# Substitutions in a nanobody designed against adenylate kinase

The target was a bacterial adenylate kinase.

Target sequence: MTDAFPKRLKAFVLFGAPGSGKGTQGRVLGEIPGFFHCACGDVFRALDTNSELGKKFVEVSSTGQLIPDEMTVELWVAQVKKWIDSGVYSPDSDIILLDGIPRSLNQAKILDQYVDVIQVIHLSCPDREELVRRMKRRAVKENRLDDANEETINKRIATYEAETKPMLEFYSEDAIANIDALQTPVKTLSDILNKITKLDL

Starting nanobody, numbered sequentially along the chain: EVQLVESGGGLVQPGGSLTLSCAASGFTFDPAELAWYRQAPGKKRELVAGIFFEALILYMDSVKGRFTISRDNAKNSVYLQMNSLRAEDTAVYYCATTRNPGGEESLVWGQGTLVTVSS

Computed backbone of the complex, before any changes:
């Protein structure tokens, strides 16, 4: 146990299937004063593999195991501390928007020691038939014609839902905002902002 | 069911090249962590190259500059381009991803594809 931060960081978590616009919404929200967009790829892209923690990461990954959740969160904490020290992220005034972490129930439990998740923004698609149709159009547009099959699309959606459900159940139902992601990006953002402005931040 | 299917292995002379492919299904591929491991006869599996946390790429020292890992999220595929092959690169190569059901991290492996580097 470490006192990584003086108190748990006020946080939102972003969830959404690939193609839901999660990254776009996260980046836009992060441009609002008082919010800091924390994309998982950005956190770990900066890892110095020659640092003490980076060497531990390399040792673990080299022994025929991928990275355990505890190490993933430790790396995340280390990078967030760097952002605090540099002034890029100010925990006293900024809400950290978690994008791409947690990625499992176990990660969510470990991460909870460091963050106070006050809102989960779930970019969901309540109309399953419309989600399938949208994904089919995207697959055709991206020249992935074998991915345009409805059975393949339905299987991908079901897989995503099964993987995400345990993490959603970890958080309080009152903290989860289900936002319809099939709308235009502006309308989706509007719905997100309506939820955010009702919070006592 | 998670499935990883490797292909592209074969017999090649020293100095030659091969491209390995791994087709993935049964899990959300983007942003899954993806890696290539290899196992030579009588040795433990070892990491060859991996893509971690959406963007961090690692290579074992002996393959740096010769091998390149890449991913194609549209095709749910990961690749290993192997150039300047050496006899010591002979091994069964495995595609792997991390699954974390029930809180314990585990690797899911493909069946492997044999690469033989010989005169």

All structures and binding outcomes described here were predicted by computation, and none was measured in an assay.

## CDR3 and CDR2 around target I67

The first variant changed E to Q at position 105 of the nanobody and was predicted to bind more tightly. In CDR3, E105 had only grazed target L66, I67 and D69. Q105 packed against L66 and hydrogen-bonded to the backbone of I67, although framework A74 lost its contact with target R144. A neutral amide probably suited the site because it can donate a hydrogen bond and avoids repelling the acidic D69. This variant became the template, the design on which further substitutions were made and against which they were judged.

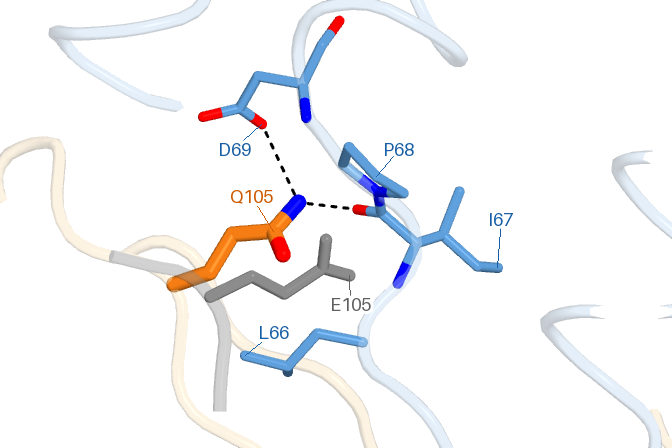
E to Q at position 105, with the old side chain in gray, the new one in orange, and target L66, I67, P68 and D69 in blue. Here and below, any dashes link polar atoms that lie close in one sampled model; the text goes by what most predictions agree on, which may be fewer bonds.

Combining F to L at position 53 with G to D at position 102 was predicted to be severely damaging. In CDR2, F53 had nestled among target F44, F57, I67 and T72, whereas leucine reached only F44. In CDR3, G102 had brushed target L105, E163 and P166, and aspartate found no lasting partner. Poorer hydrophobic packing was a plausible cause, but replacing a flexible glycine with an acid near E163 may also have contributed.

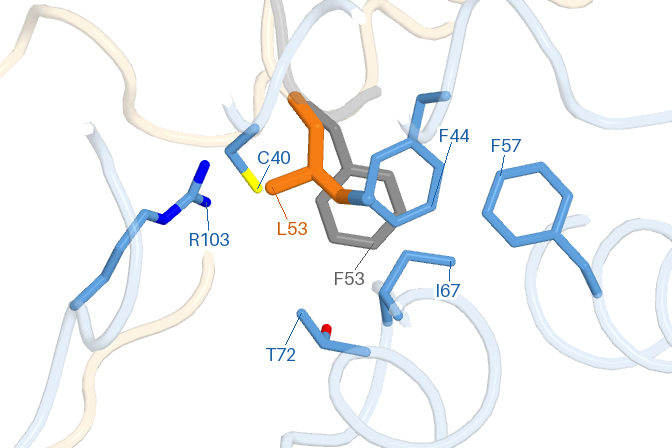
F to L at position 53, among target F44, F57, I67 and T72.

## CDR1 and neighboring loops

F to I at position 29, together with N to T at position 100, was predicted to be advantageous. Neither residue at position 29 in CDR1 held a steady contact with the target, and both residues at position 100 in CDR3 rested against target S104. The differences lay elsewhere. Binder G26 and F27 engaged target T159, binder A74 returned to target R144, and binder T28 gave up its hydrogen bonds to target E163. The loops may have settled differently, but neither substitution could be credited alone. Both entered the template.

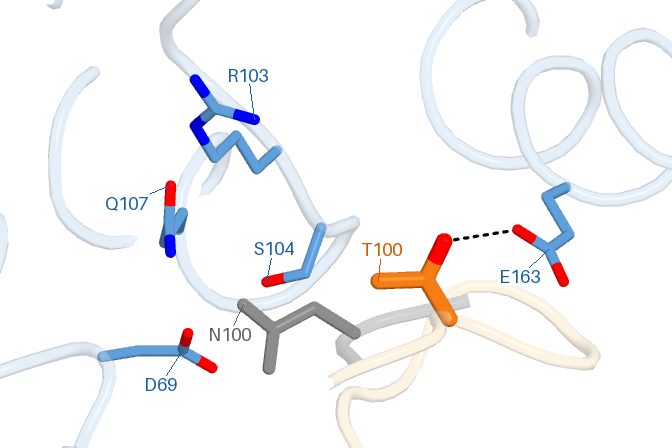
N to T at position 100, near target R103, S104 and E163.

Tighter binding was predicted for T to E at position 28 combined with E to Q at position 33, both in CDR1. E28 kept the contact that threonine had made with target P18 and added a salt bridge to target R156. E33 had scarcely reached target I67, while Q33 packed against target L66 and I67 and hydrogen-bonded to the backbone of Q65 and I67. Either gain could have mattered, since one paired opposite charges and the other offered an amide to exposed backbone. Both substitutions were carried forward.

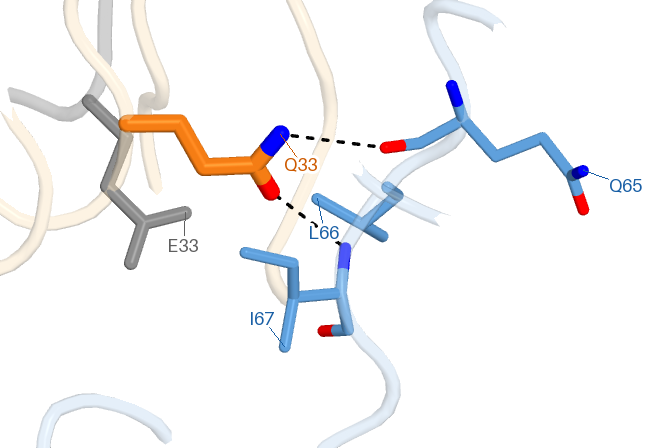
E to Q at position 33, beside target Q65, L66 and I67.

A variant with P to D at position 31 and F to L at position 53 was predicted to bind more weakly than this new template. P31 had lightly touched target R103, and D31 formed a backbone hydrogen bond to it. F53 had contacted target C40, F44, F57, T72 and R103, but leucine retained only F44 and R103. The lost packing apparently outweighed any benefit from the new bond.

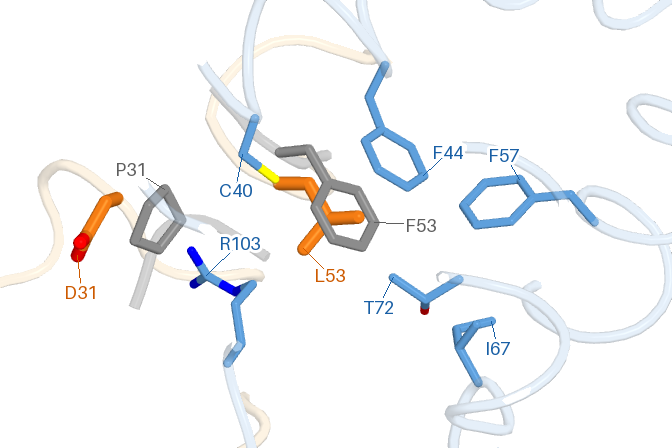
F to L at position 53 and P to D at position 31, with target F44, F57, T72 and R103.

F to W at position 27 with E to D at position 28 was predicted to be tolerated, with no clear gain. W27 lost the packing that F27 had made against target T159, while D28 preserved both the contact with target P18 and the salt bridge to R156. The shorter acid seemed sufficient, and new contacts elsewhere, including binder T100 against target E163, may have offset the loss. The template stayed unchanged.

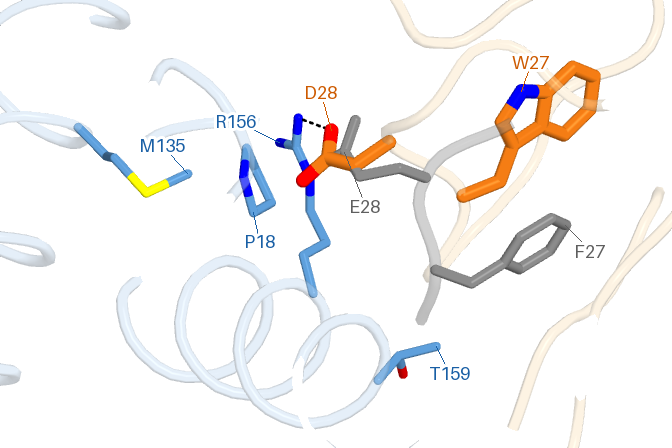
E to D at position 28 and F to W at position 27, near target P18, R156 and T159.

## Charged surfaces at target D69, R156 and E163

Changing E to K at position 104 left predicted binding about the same. This CDR3 glutamate had hydrogen-bonded to the backbone of target N106 while lying close to the like-charged D69. Lysine made no persistent contact, so the lost bond and the relief from repulsion may have cancelled. The substitution was not kept.

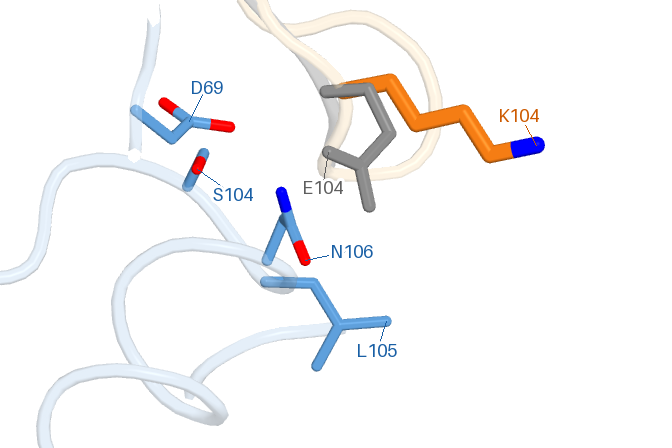
E to K at binder position 104, near target D69, L105 and N106.

The pairing of E to R at position 28 with T to E at position 100 was predicted to be damaging. R28 put a positive charge beside target R156, where the salt bridge had been. E100 lost threonine's packing against target S104 and its backbone hydrogen bond to target E163, and binder R99 lost its salt bridge to E163 as well. Charge repulsion could have disturbed either loop, and the two effects could not be separated.

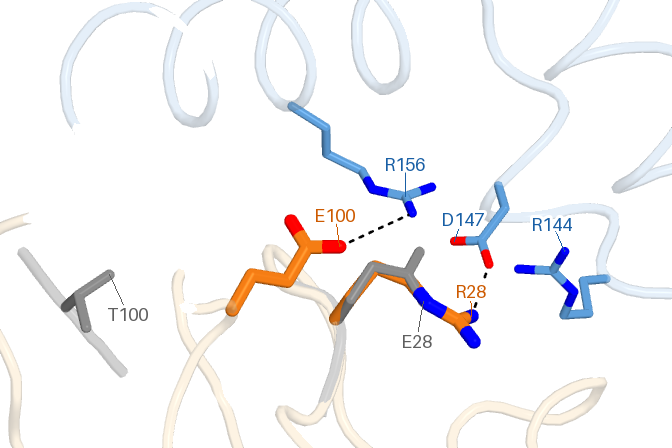
T to E at position 100 and E to R at position 28, with the old binder overlaid on the new pose beside target R144, D147 and R156.

## The target F44 pocket and the surface around R156

With H in place of F, the single substitution F to H at position 53 was predicted to weaken binding. Histidine touched target G41 and F44 but gave up the contacts with C40, F57, T72 and R103. Its smaller, more polar ring appeared to be a poor match for this largely hydrophobic pocket.

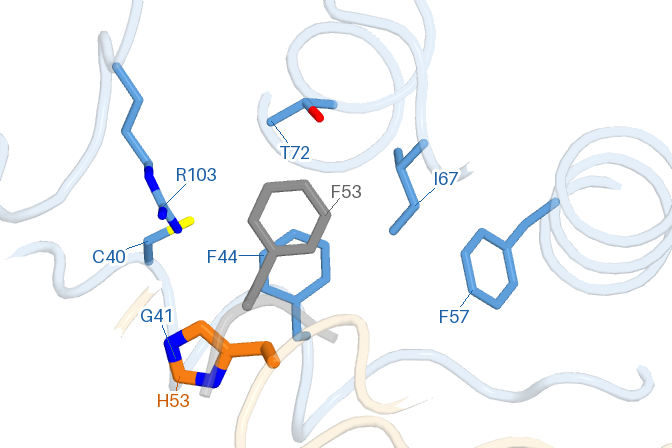
F to H at position 53, among target C40, G41, F44, F57 and T72.

Made on its own, F to L at position 53 was predicted to be damaging. Leucine lay against target F44 and F57 but no longer reached C40, T72 or R103, and binder L56 lost contact with F44. This variant isolated the substitution previously seen only in pairs, and suggested that the pocket needed size and shape as well as hydrophobicity.

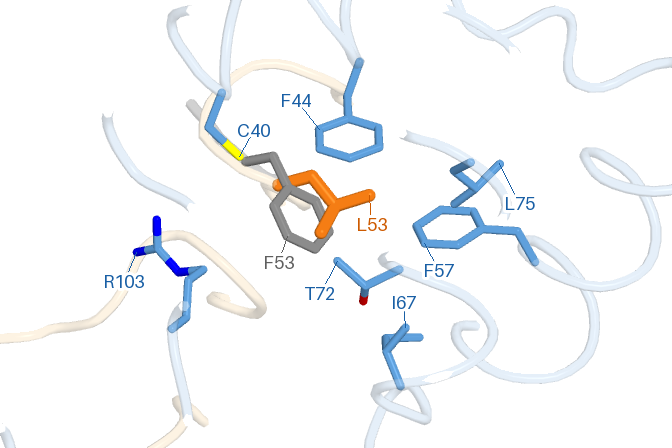
F to L at position 53, with target C40, F44, F57, T72 and R103.

G to T at position 26 plus E to S at position 104 was predicted to be tolerated. T26 kept glycine's backbone hydrogen bond to target T159 and added packing against K155. The serine, like lysine before it, shed both the bond to target N106 and the unfavorable approach to D69. With no net advantage, neither substitution was adopted.

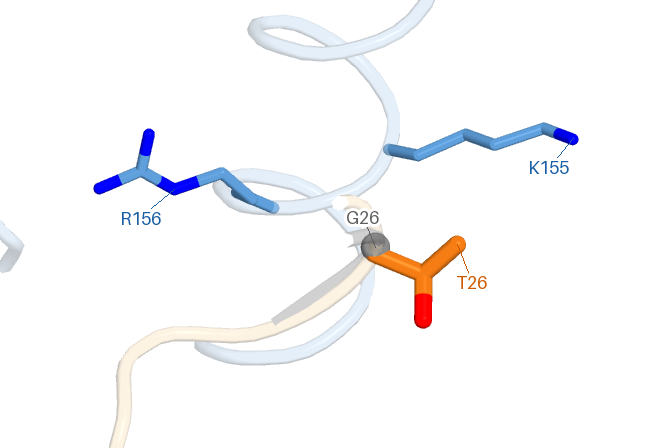
G to T at position 26, beside target K155 and R156.

The variant carrying F to R at position 53 was predicted to bind much more weakly. Of phenylalanine's packing partners, arginine kept only target F44, and it brought a positive charge close to target R103. The salt bridge from binder D30 to R103 also disappeared. Repulsion probably compounded the cost of placing a charged group in hydrophobic surroundings.

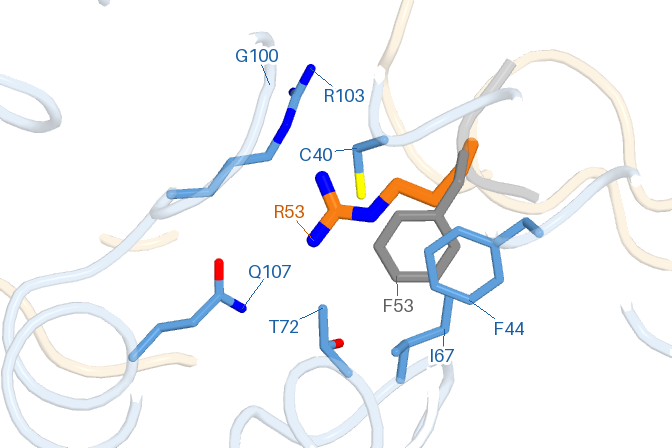
F to R at position 53, near target F44, T72 and R103.

Little change in binding was predicted for E to Q at position 54 with A to Q at position 55. In CDR2, E54 had only skimmed target R103, and Q54 had no steady partner. Q55 leaned on target G41 and R45, just as alanine had. These positions seemed more permissive than position 53, and the template was retained.

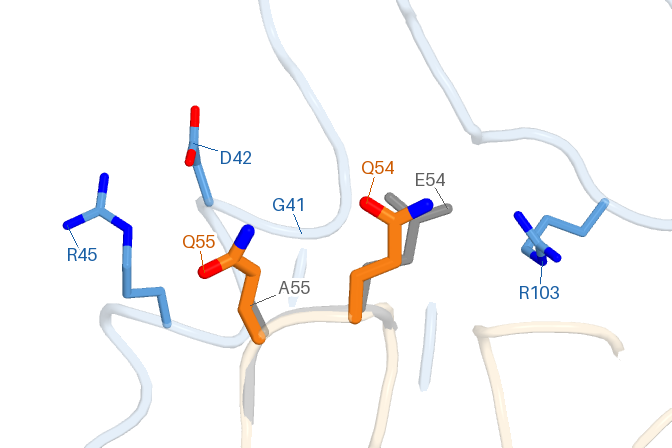
A to Q at position 55 and E to Q at position 54, near target G41, R45 and R103.

Together, E to M at position 28 and T to W at position 98 were predicted to be damaging. Methionine packed against target P18, M135 and R156 but could not form the salt bridge. In CDR3, T98 had hardly touched target L66, whereas tryptophan pressed against L66 and I67. Binder D30 also lost its salt bridge to target R103, and binder Q33 its hydrogen bond to target Q65. The added packing seemingly failed to repay these polar losses, though neither substitution was tested alone.

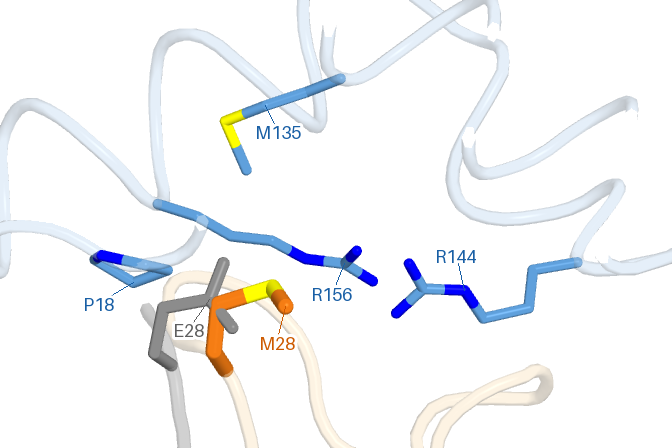
E to M at position 28, among target P18, M135, R144 and R156.

Far weaker binding was predicted for F to M at position 53 with G to R at position 103. Methionine kept most of phenylalanine's contacts but missed target F57. The new CDR3 arginine retained glycine's backbone hydrogen bond to target L105, added another to E163 and packed against P166. Elsewhere, binder F52, T100 and Q105 lost interactions with target I67, E163 and D69, respectively. These mixed changes did not readily explain so large a penalty, though the loss of the aromatic ring or of glycine's flexibility may have played a part.

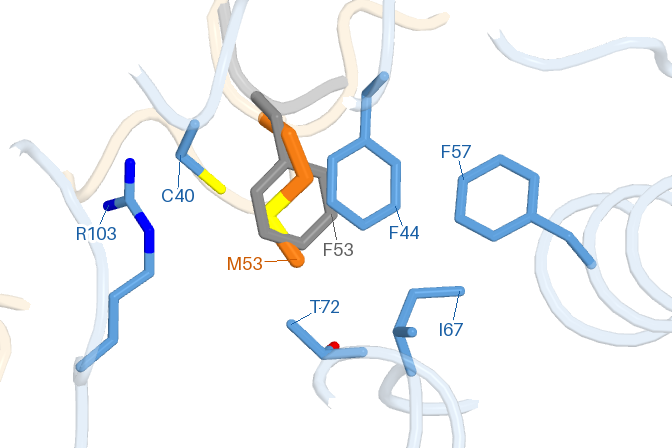
F to M at position 53, among target C40, F44, F57, T72 and R103.

## The interface as a whole

The best design was the template established by the fourth variant, and it was predicted to bind much more tightly than the starting nanobody. It carried T to E at position 28, F to I at position 29, E to Q at position 33, N to T at position 100 and E to Q at position 105.

Final sequence: EVQLVESGGGLVQPGGSLTLSCAASGFEIDPAQLAWYRQAPGKKRELVAGIFFEALILYMDSVKGRFTISRDNAKNSVYLQMNSLRAEDTAVYYCATTRTPGGEQSLVWGQGTLVTVSS

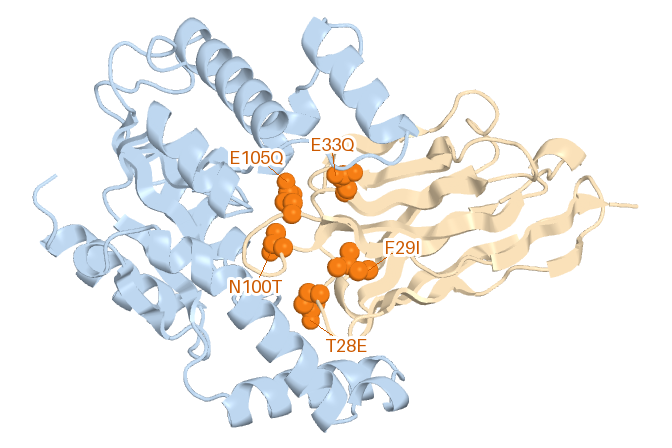
The final complex, with the target in pale blue, the binder in pale orange and the side chains that differ from the start as orange spheres.

The predictions favored phenylalanine at binder position 53, filling the pocket around target F44 and F57, with F52 and L56 packed nearby. They favored an acid, E or D, at position 28 opposite target R156, and neutral glutamines at positions 33 and 105 along the target stretch from Q65 to D69. Binder I29 and T100 were supported only as a pair, and the evidence for positions 28 and 33 also came from combined substitutions. Positions 26, 27, 54, 55 and 104 accepted the replacements tried.

The predictions argued against smaller, more flexible or charged side chains at position 53. Variants that removed the acid at position 28, added one at position 100, or replaced the CDR3 glycines at positions 102 and 103 were also disfavored, although each carried a second substitution. Overall, the modelled interface rewarded a well-filled aromatic pocket, complementary charge and hydrogen bonds to the target backbone more than added bulk.